Q: What is the target, and where does the binder sit?

A: The target is thiol:disulfide interchange protein DsbD from Acidobacteriota, possibly just one domain of it. The binder, a nanobody, is modelled against a site made mostly of loops. All structures here are computed, and every binding verdict is a prediction drawn from them, not a measurement.

Q: Here is the target sequence: MTKILATLLLAAAPLMAQVSVKWENNLDAALKRAKAENKPLFVDVWAEWCPPCQMLKQKVFPTPEANQALTAYVPVSLMVEHKDRTPVKGNEGMTDRFKVTAFPTLVILDPNGKEVRRQVGAFRTGADFAAWLGSGK

And the starting nanobody: EVQLVESGGGLVQAGGSLRLSCAASGFTSFTSFAGWYRQAPGKQRVVVASIYLFGDTEYPDSVKGRFTISRDNAKNTVYLQMNSLKPEDTAVYYCAKLEFLGLLLLRHWGQGTQVTVSS

Modelled complex:
Amino acid sequence: MTKILATLLLAAAPLMAQVSVKWENNLDAALKRAKAENKPLFVDVWAEWCPPCQMLKQKVFPTPEANQALTAYVPVSLMVEHKDRTPVKGNEGMTDRFKVTAFPTLVILDPNGKEVRRQVGAFRTGADFAAWLGSGK
Amino acid sequence: EVQLVESGGGLVQAGGSLRLSCAASGFTSFTSFAGWYRQAPGKQRVVVASIYLFGDTEYPDSVKGRFTISRDNAKNTVYLQMNSLKPEDTAVYYCAKLEFLGLLLLRHWGQGTQVTVSS
């Protein structure tokens, strides 16, 4: 009585390198980098006390889809208010500069710092965010 | 259309008191946060009083014990009682209310009311 020896081939899935983009936290530094790399900027104008802003930071921007799409941009995180609502040093006036009406405000700048497009409000998923980045104008 | 209208500002001598009012209209739902901010010439707008959904309040040290935020939900009005006023309290005072719209957070401002404290 011979039982068939089933050799179970466990294919090791290759460890896929996840792209993780480098974020700037200062607009002037981001503009210098954008010029050097000849890339547009993605600017996130947000406040620490803003729940939709935190959801973007924690649930959307870390996704593979978001990181892959952001490779075409110089991403910039501009926190403008601390949790106690005091201004963030170094980012004073950014609310006025970007004419922020609600948080988050997401802005695409060309490599010379001219605004091309904006979104007021967050995205629920990395896929929706990536689609917005790739939609072109 | 949402509107916030401040009133009660004016000229007062140091040590005096003022009560600011912020009448809200056009809101379709209750908002969880209301606050008073002030802006002196050439300076950033800064928070001086906050009241949250369940009535807890928060103040920076510069006004703590002198300023009191309160609200009357039936009148849709937020108040700032300012006592023991100092010349450094001179500013335009703004009320703010937050509206949470799921994927965005909208901060509504009034047009402001001037408070001037003389020596």
């Amino acid at each position: 009585m011979t039982k068939i020896l089933a050799t179970l081939l466990l294919a090791a899935a290759p460890l896929m390198a996840q792209v993780s983009v480098k974020w700037e936290n200062n607009l002037d530094a981001a503009l210098k980098r954008a010029k050097a790399e000849n890339k547009p900027l993605f600017v996130d104008v947000w406040a620490e006390w803003c729940p939709p802003c935190q959801m973007l930071k924690q649930k959307v921007f870390p996704t593979p889809e978001a990181n892959q799409a952001l490779t075409a941009y110089v991403p910039v995180s501009l926190m403008v208010e601390h949790k106690d609502r005091t201004p963030v040093k170094g980012n004073e006036g950014m609310t006025d500069r970007f004419k922020v009406t609600a948080f988050p405000t997401l802005v695409i700048l060309d490599p010379n710092g001219k605004e091309v497009r904006r979104q007021v409000g967050a995205f629920r998923t990395g896929a929706d965010f990536a689609a917005w980045l790739g939609s072109g104008k | 259309e949402v509107q916030l209208v401040e009133s009660g500002g004016g000229l007062v001598q140091a040590g005096g008191s003022l009560r600011l009012s912020c009448a809200a209209s056009g809101f379709t739902s209750f908002t969880s946060f209301a606050g008073w901010y002030r802006q002196a010439p050439g300076k950033q707008r800064v928070v001086v009083a906050s009241i949250y959904l369940f009535g807890d309040t928060e103040y920076p040290d510069s006004v703590k014990g002198r300023f009191t935020i309160s609200r009357d939900n039936a009148k849709n009005t937020v108040y700032l009682q300012m006592n023991s006023l100092k010349p450094e309290d001179t500013a335009v005072y703004y009320c703010a209310k937050l509206e949470f719209l799921g994927l965005l957070l909208l901060r509504h401002w009034g047009q402001g009311t001037q408070v001037t404290v003389s020596s």

Which residues meet?

A: With the nanobody numbered sequentially, its CDR3 lies across target Trp49 to Pro52, Ala102, Phe103 and Val120 to Arg124, and reaches Glu81. CDR1 and the framework meet the target loop carrying Arg85, Pro87 and Glu92.

Q: Call the best nanobody so far the template. Would the p.Asp56Ser variant be preferred over it?

A: Yes, it is predicted to bind better, and it becomes the template. Neither aspartate nor serine at this CDR2 position keeps steady contact with the target. The mutation removes a negative charge, but the contacts don't explain the gain.

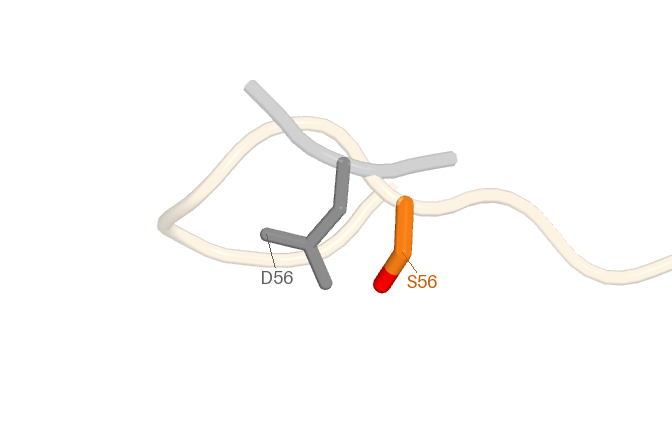
The p.Asp56Ser site, with the old side chain gray and the new one orange; target residues, blue in close-ups, are too distant to appear. Throughout, dashed lines are the polar contacts of just the one model drawn; some don't hold up in repeat predictions, and the text doesn't count them.

Q: What's the verdict on p.Leu106Phe?

A: Unfavorable, with much weaker predicted binding. Both side chains at this CDR3 position rest on target Ala102, but nearby binder Leu104 loses its contact with target Val120. The larger, rigid ring may shift the loop.

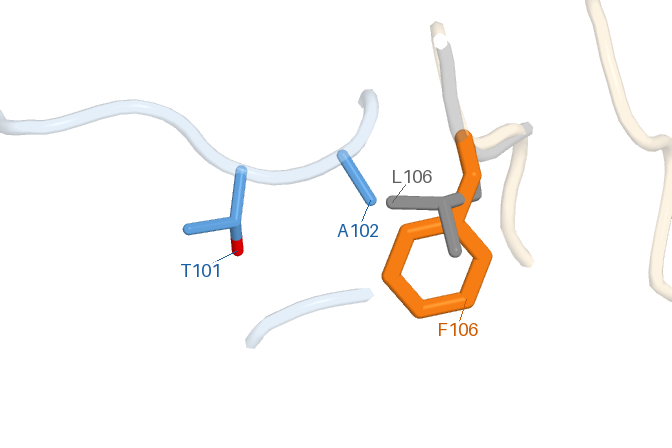
Mutation p.Leu106Phe beside target Thr101 and Ala102.

Q: Is p.Leu104Tyr/p.Leu105Ile an improvement over the template?

A: Yes, a predicted improvement, and both mutations carry forward. In CDR3, Tyr104 keeps leucine's contacts with target Val120 and Gly121 and adds Ala102. Binder Ile105 retains the backbone hydrogen bond to target Phe103 and the packing against Trp49 and Pro52, while trading Cys50 for Pro51. A broad ring and a differently branched side chain may fit this nonpolar surface better, though neither can be credited alone.

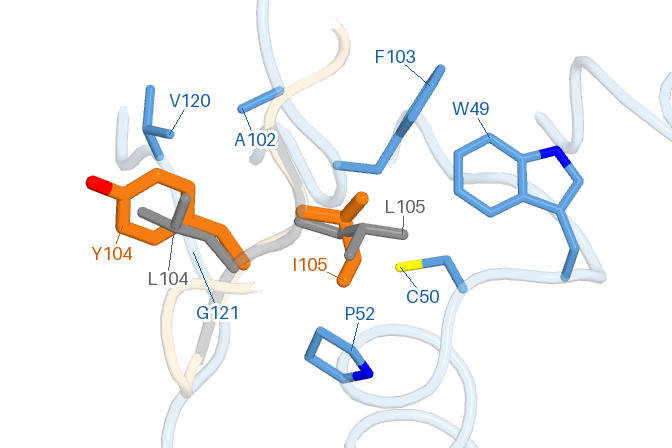
Mutations p.Leu104Tyr/p.Leu105Ile among target Trp49, Pro52, Ala102, Phe103, Val120 and Gly121.

Q: Does p.Arg107Leu improve binding, or is it a liability?

A: It's predicted to be a serious liability. Arg107 in CDR3 forms a salt bridge with target Glu81, and the variant cannot be placed reliably on the target. Leucine offers no charge to pair with, which suggests the bridge is an anchor.

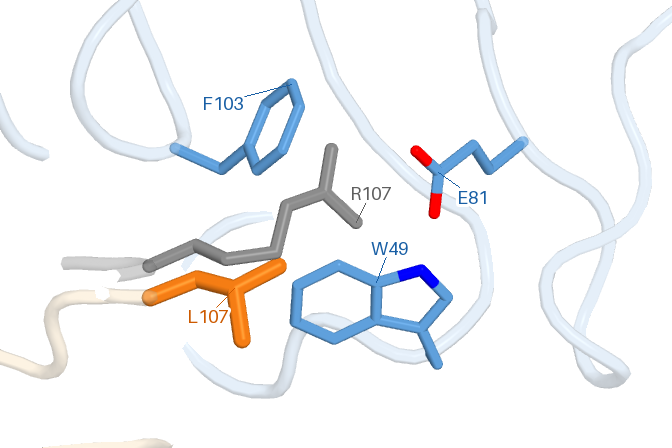
Mutation p.Arg107Leu laid onto the template's pose, with target Trp49, Glu81 and Phe103.

Q: Would p.Ser50Thr be preferred for engaging the target?

A: No, the template is expected to bind better. Serine and threonine at this CDR2 position both only graze target Arg85. The extra methyl group may be awkward to accommodate, but the contacts show no clear cause.

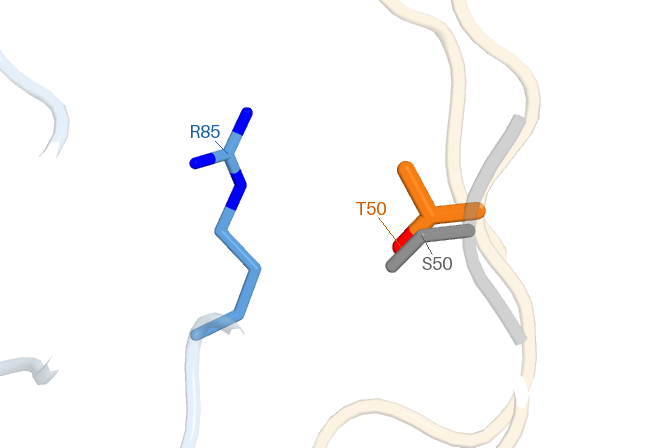
Mutation p.Ser50Thr near target Arg85.

Q: What's the binding verdict on p.Tyr52His/p.Leu98Ser?

A: Unfavorable: weaker computed binding. In CDR2, Tyr52 brushes target Lys83, Asp84 and Arg85, whereas histidine brushes only Arg85. In CDR3, Leu98 sits against target Trp49, while serine just skims Trp49 and Arg85. Binder Arg107 also ends up near the similarly charged target Arg85. Lost hydrophobic packing and repulsion could both contribute, and the two mutations' effects can't be separated.

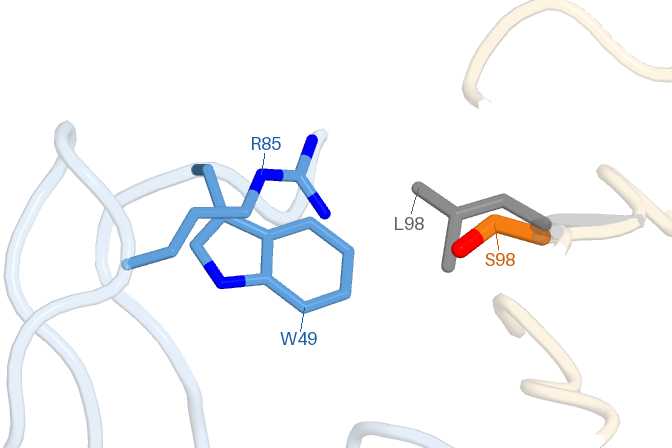
Mutation p.Leu98Ser with target Trp49 and Arg85.

Q: Does p.Leu103Arg improve on the template?

A: No, it's a predicted step backward. Leu103 in CDR3 lies against target Ala122 and Arg124, with a backbone hydrogen bond to Ala122. Arginine keeps that bond, adds another to the same residue's backbone, and touches target Gly121 and Arg124. However, it puts a positive charge beside Arg124, which probably outweighs the added bond.

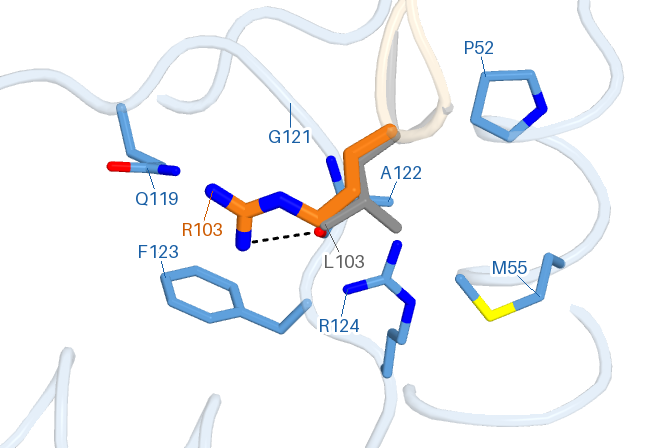
Mutation p.Leu103Arg with target residues including Gly121, Ala122 and Arg124.

Q: Is p.Phe33Ile/p.Ile105Asn a help or a liability?

A: A major liability, by prediction. In the template, Phe33 of CDR1 leans on target Arg85, and Ile105 of CDR3 covers target Trp49, Pro51 and Pro52. The variant has no dependable modelled placement. Removing the aromatic face or putting a polar amide on a nonpolar patch could each be responsible.

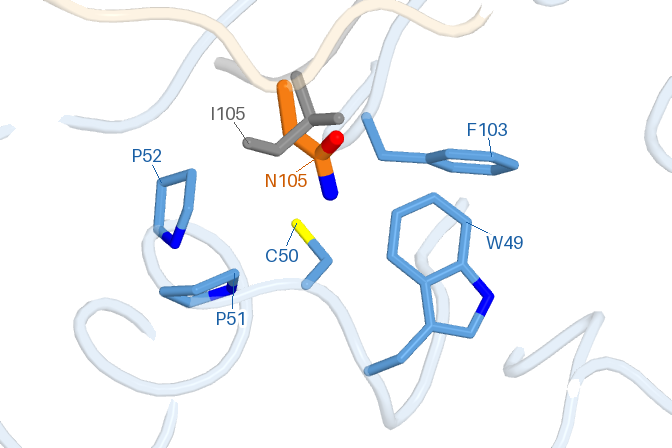
Mutation p.Ile105Asn laid onto the template's pose, with target Trp49 to Pro52 and Phe103.

Q: Would p.Phe100His/p.Leu103Ile be preferred over the template?

A: No, the template is predicted to bind far better. Within CDR3, His100 gives up phenylalanine's contact with target Pro52. Ile103 keeps the backbone bond and packing at target Ala122, but touches Gly121 instead of Arg124. Either change in packing might account for the drop.

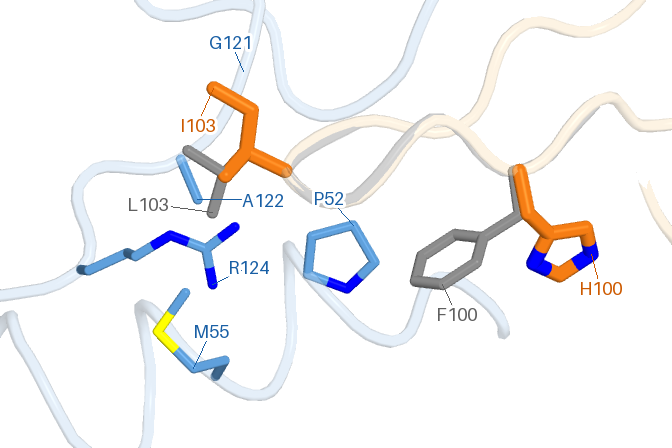
Mutations p.Phe100His/p.Leu103Ile with target Pro52, Met55, Gly121, Ala122 and Arg124.

Q: What's the verdict on p.Ser50Asp?

A: Strongly unfavorable for predicted binding. Where serine hardly reaches target Arg85, aspartate forms a salt bridge from CDR2. Yet binder Phe33 loses its packing on that arginine, and binder Phe100 comes away from target Pro52. The bridge seems to cost more in packing than it returns. Together with the threonine result, this suggests the position suits a small side chain.

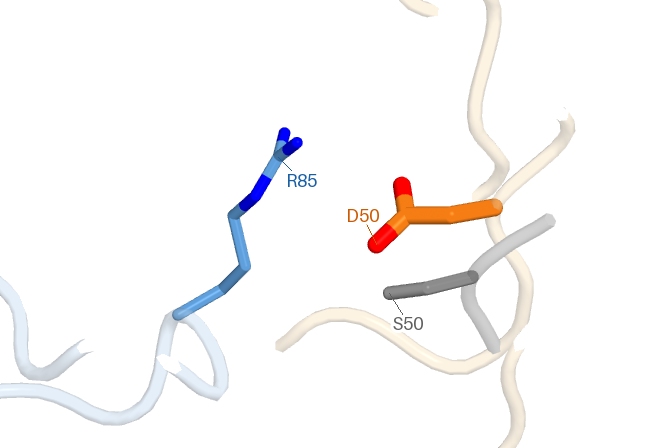
Mutation p.Ser50Asp beside target Arg85.

Q: Is p.Leu103Tyr/p.Tyr104His an improvement?

A: No, it's a large predicted step backward. These CDR3 neighbors cover target Ala102, Val120 to Ala122 and Arg124 in the template, but the variant's position is too uncertain to assign contacts. Tyrosine may be too bulky at 103, or histidine too small and polar at 104.

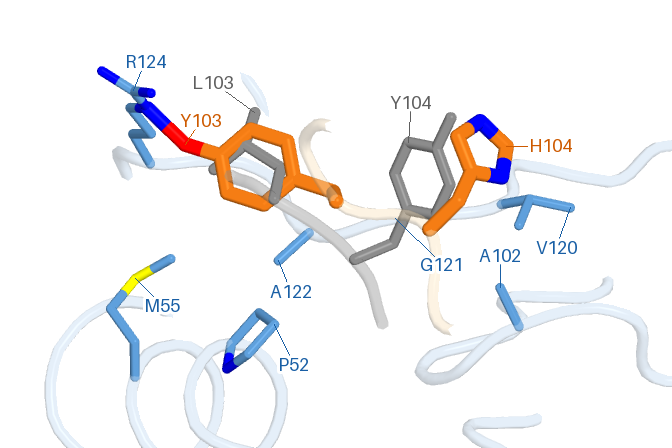
Mutations p.Leu103Tyr/p.Tyr104His with target residues including Ala102, Val120, Ala122 and Arg124.

Q: Does p.Phe33Tyr improve binding, or is it a liability?

A: It improves predicted binding and joins the template. Both rings lie against target Arg85 from CDR1, and aromatic faces generally suit arginine's flat, charged group. The added hydroxyl may favor this polar loop, though no new hydrogen bond appears to explain the gain.

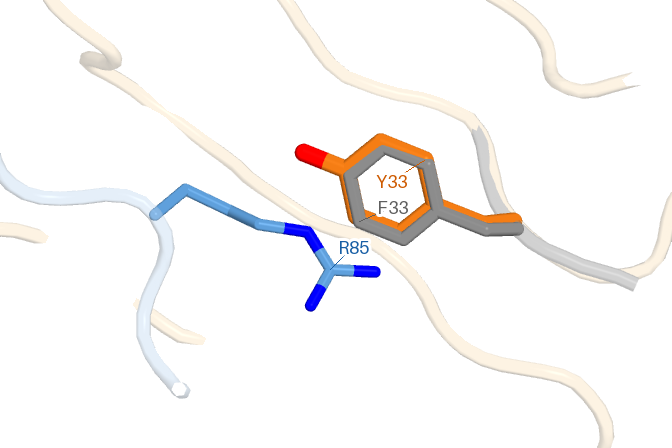
Mutation p.Phe33Tyr next to target Arg85.

Q: Would p.Phe30Pro/p.Leu103Gly be preferred over that template?

A: No, the template has far stronger predicted binding. Phe30 in CDR1 has no stable target contact, while binder Leu103 rests on target Ala122 and Arg124. No trustworthy arrangement emerges for the variant. Proline could reshape CDR1, and glycine removes a packing side chain from CDR3.

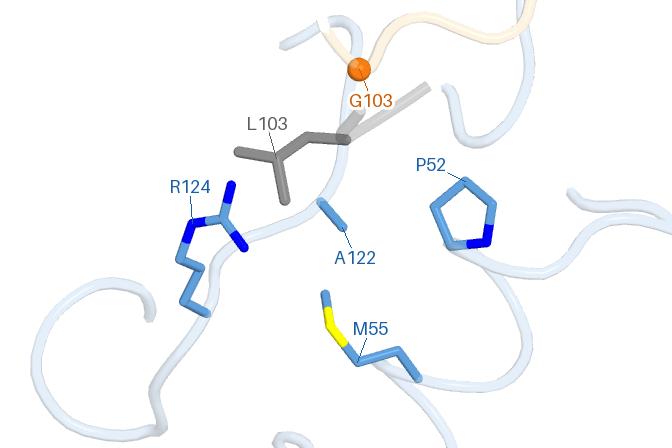
Mutation p.Leu103Gly laid onto the template's pose, with target Pro52, Met55, Ala122 and Arg124.

Q: What's the verdict on p.Leu103Gly alone?

A: Unfavorable, with far weaker computed binding even without the proline. Glycine preserves the backbone bond to target Ala122 but loses the packing on Ala122 and Arg124. The bond alone is apparently insufficient, and glycine may also loosen the loop.

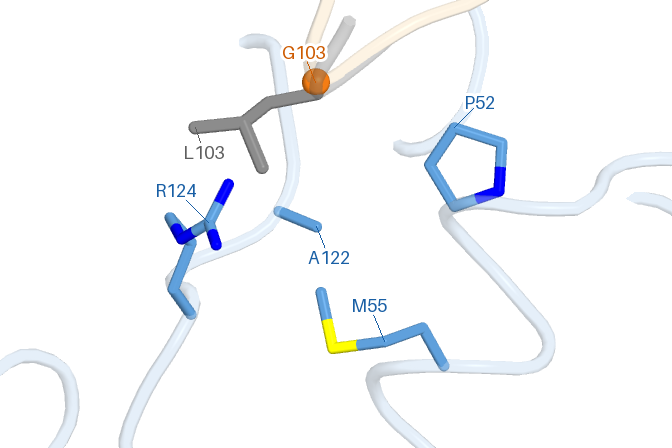
Mutation p.Leu103Gly with target Pro52, Met55, Ala122 and Arg124.

Q: Is p.Glu58Gly an improvement over the template?

A: No, modelled binding weakens. Glu58 in CDR2 lightly touches target Asp84, whereas glycine makes no lasting contact. Binder Gln44 also loses its packing on target Pro87, so the effect may be indirect, perhaps through a more flexible backbone.

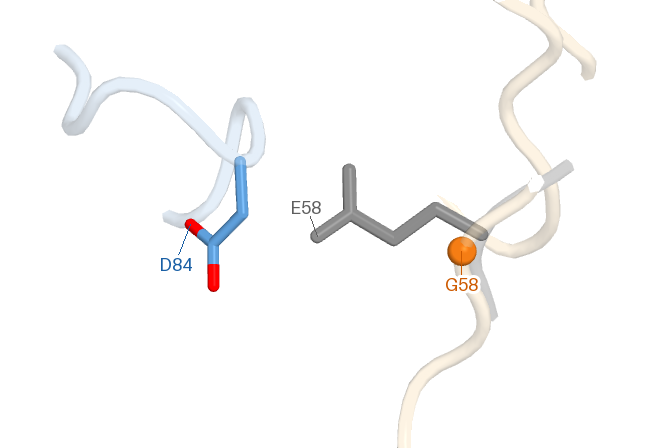
Mutation p.Glu58Gly near target Asp84.

Q: Which design comes out best overall?

A: The one carrying p.Phe33Tyr/p.Asp56Ser/p.Leu104Tyr/p.Leu105Ile. It is predicted to bind far better than the starting nanobody, with a confidently modelled interface.

Its sequence is: EVQLVESGGGLVQAGGSLRLSCAASGFTSFTSYAGWYRQAPGKQRVVVASIYLFGSTEYPDSVKGRFTISRDNAKNTVYLQMNSLKPEDTAVYYCAKLEFLGLYILRHWGQGTQVTVSS

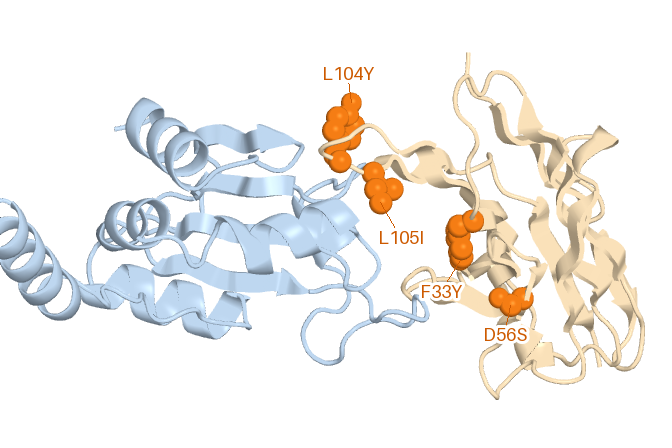
The whole final complex, with the target pale blue, the binder pale orange and the side chains that differ from the start as orange spheres.

Q: What does this target want from a binder?

A: The predictions favor a largely hydrophobic CDR3 with backbone hydrogen bonds to target Ala122 and Phe103. Binder Leu103 packs against target Ala122 and Arg124, and binder Tyr104 spans target Ala102, Val120 and Gly121. Binder Leu98 and Ile105 cover target Trp49, with Ile105 also on the nearby prolines, and binder Leu106 meets target Thr101 and Ala102.

Around that core, they favor binder Arg107 paired with target Glu81, tyrosine at binder position 33 against target Arg85, and serines at binder positions 50 and 56. Framework Gln44 and Val47 add contacts along the Arg85 loop.

In the binder, they disfavor arginine or glycine at 103, phenylalanine at 106, an uncharged leucine at 107, glycine at 58, and a new salt bridge that comes at the expense of existing packing.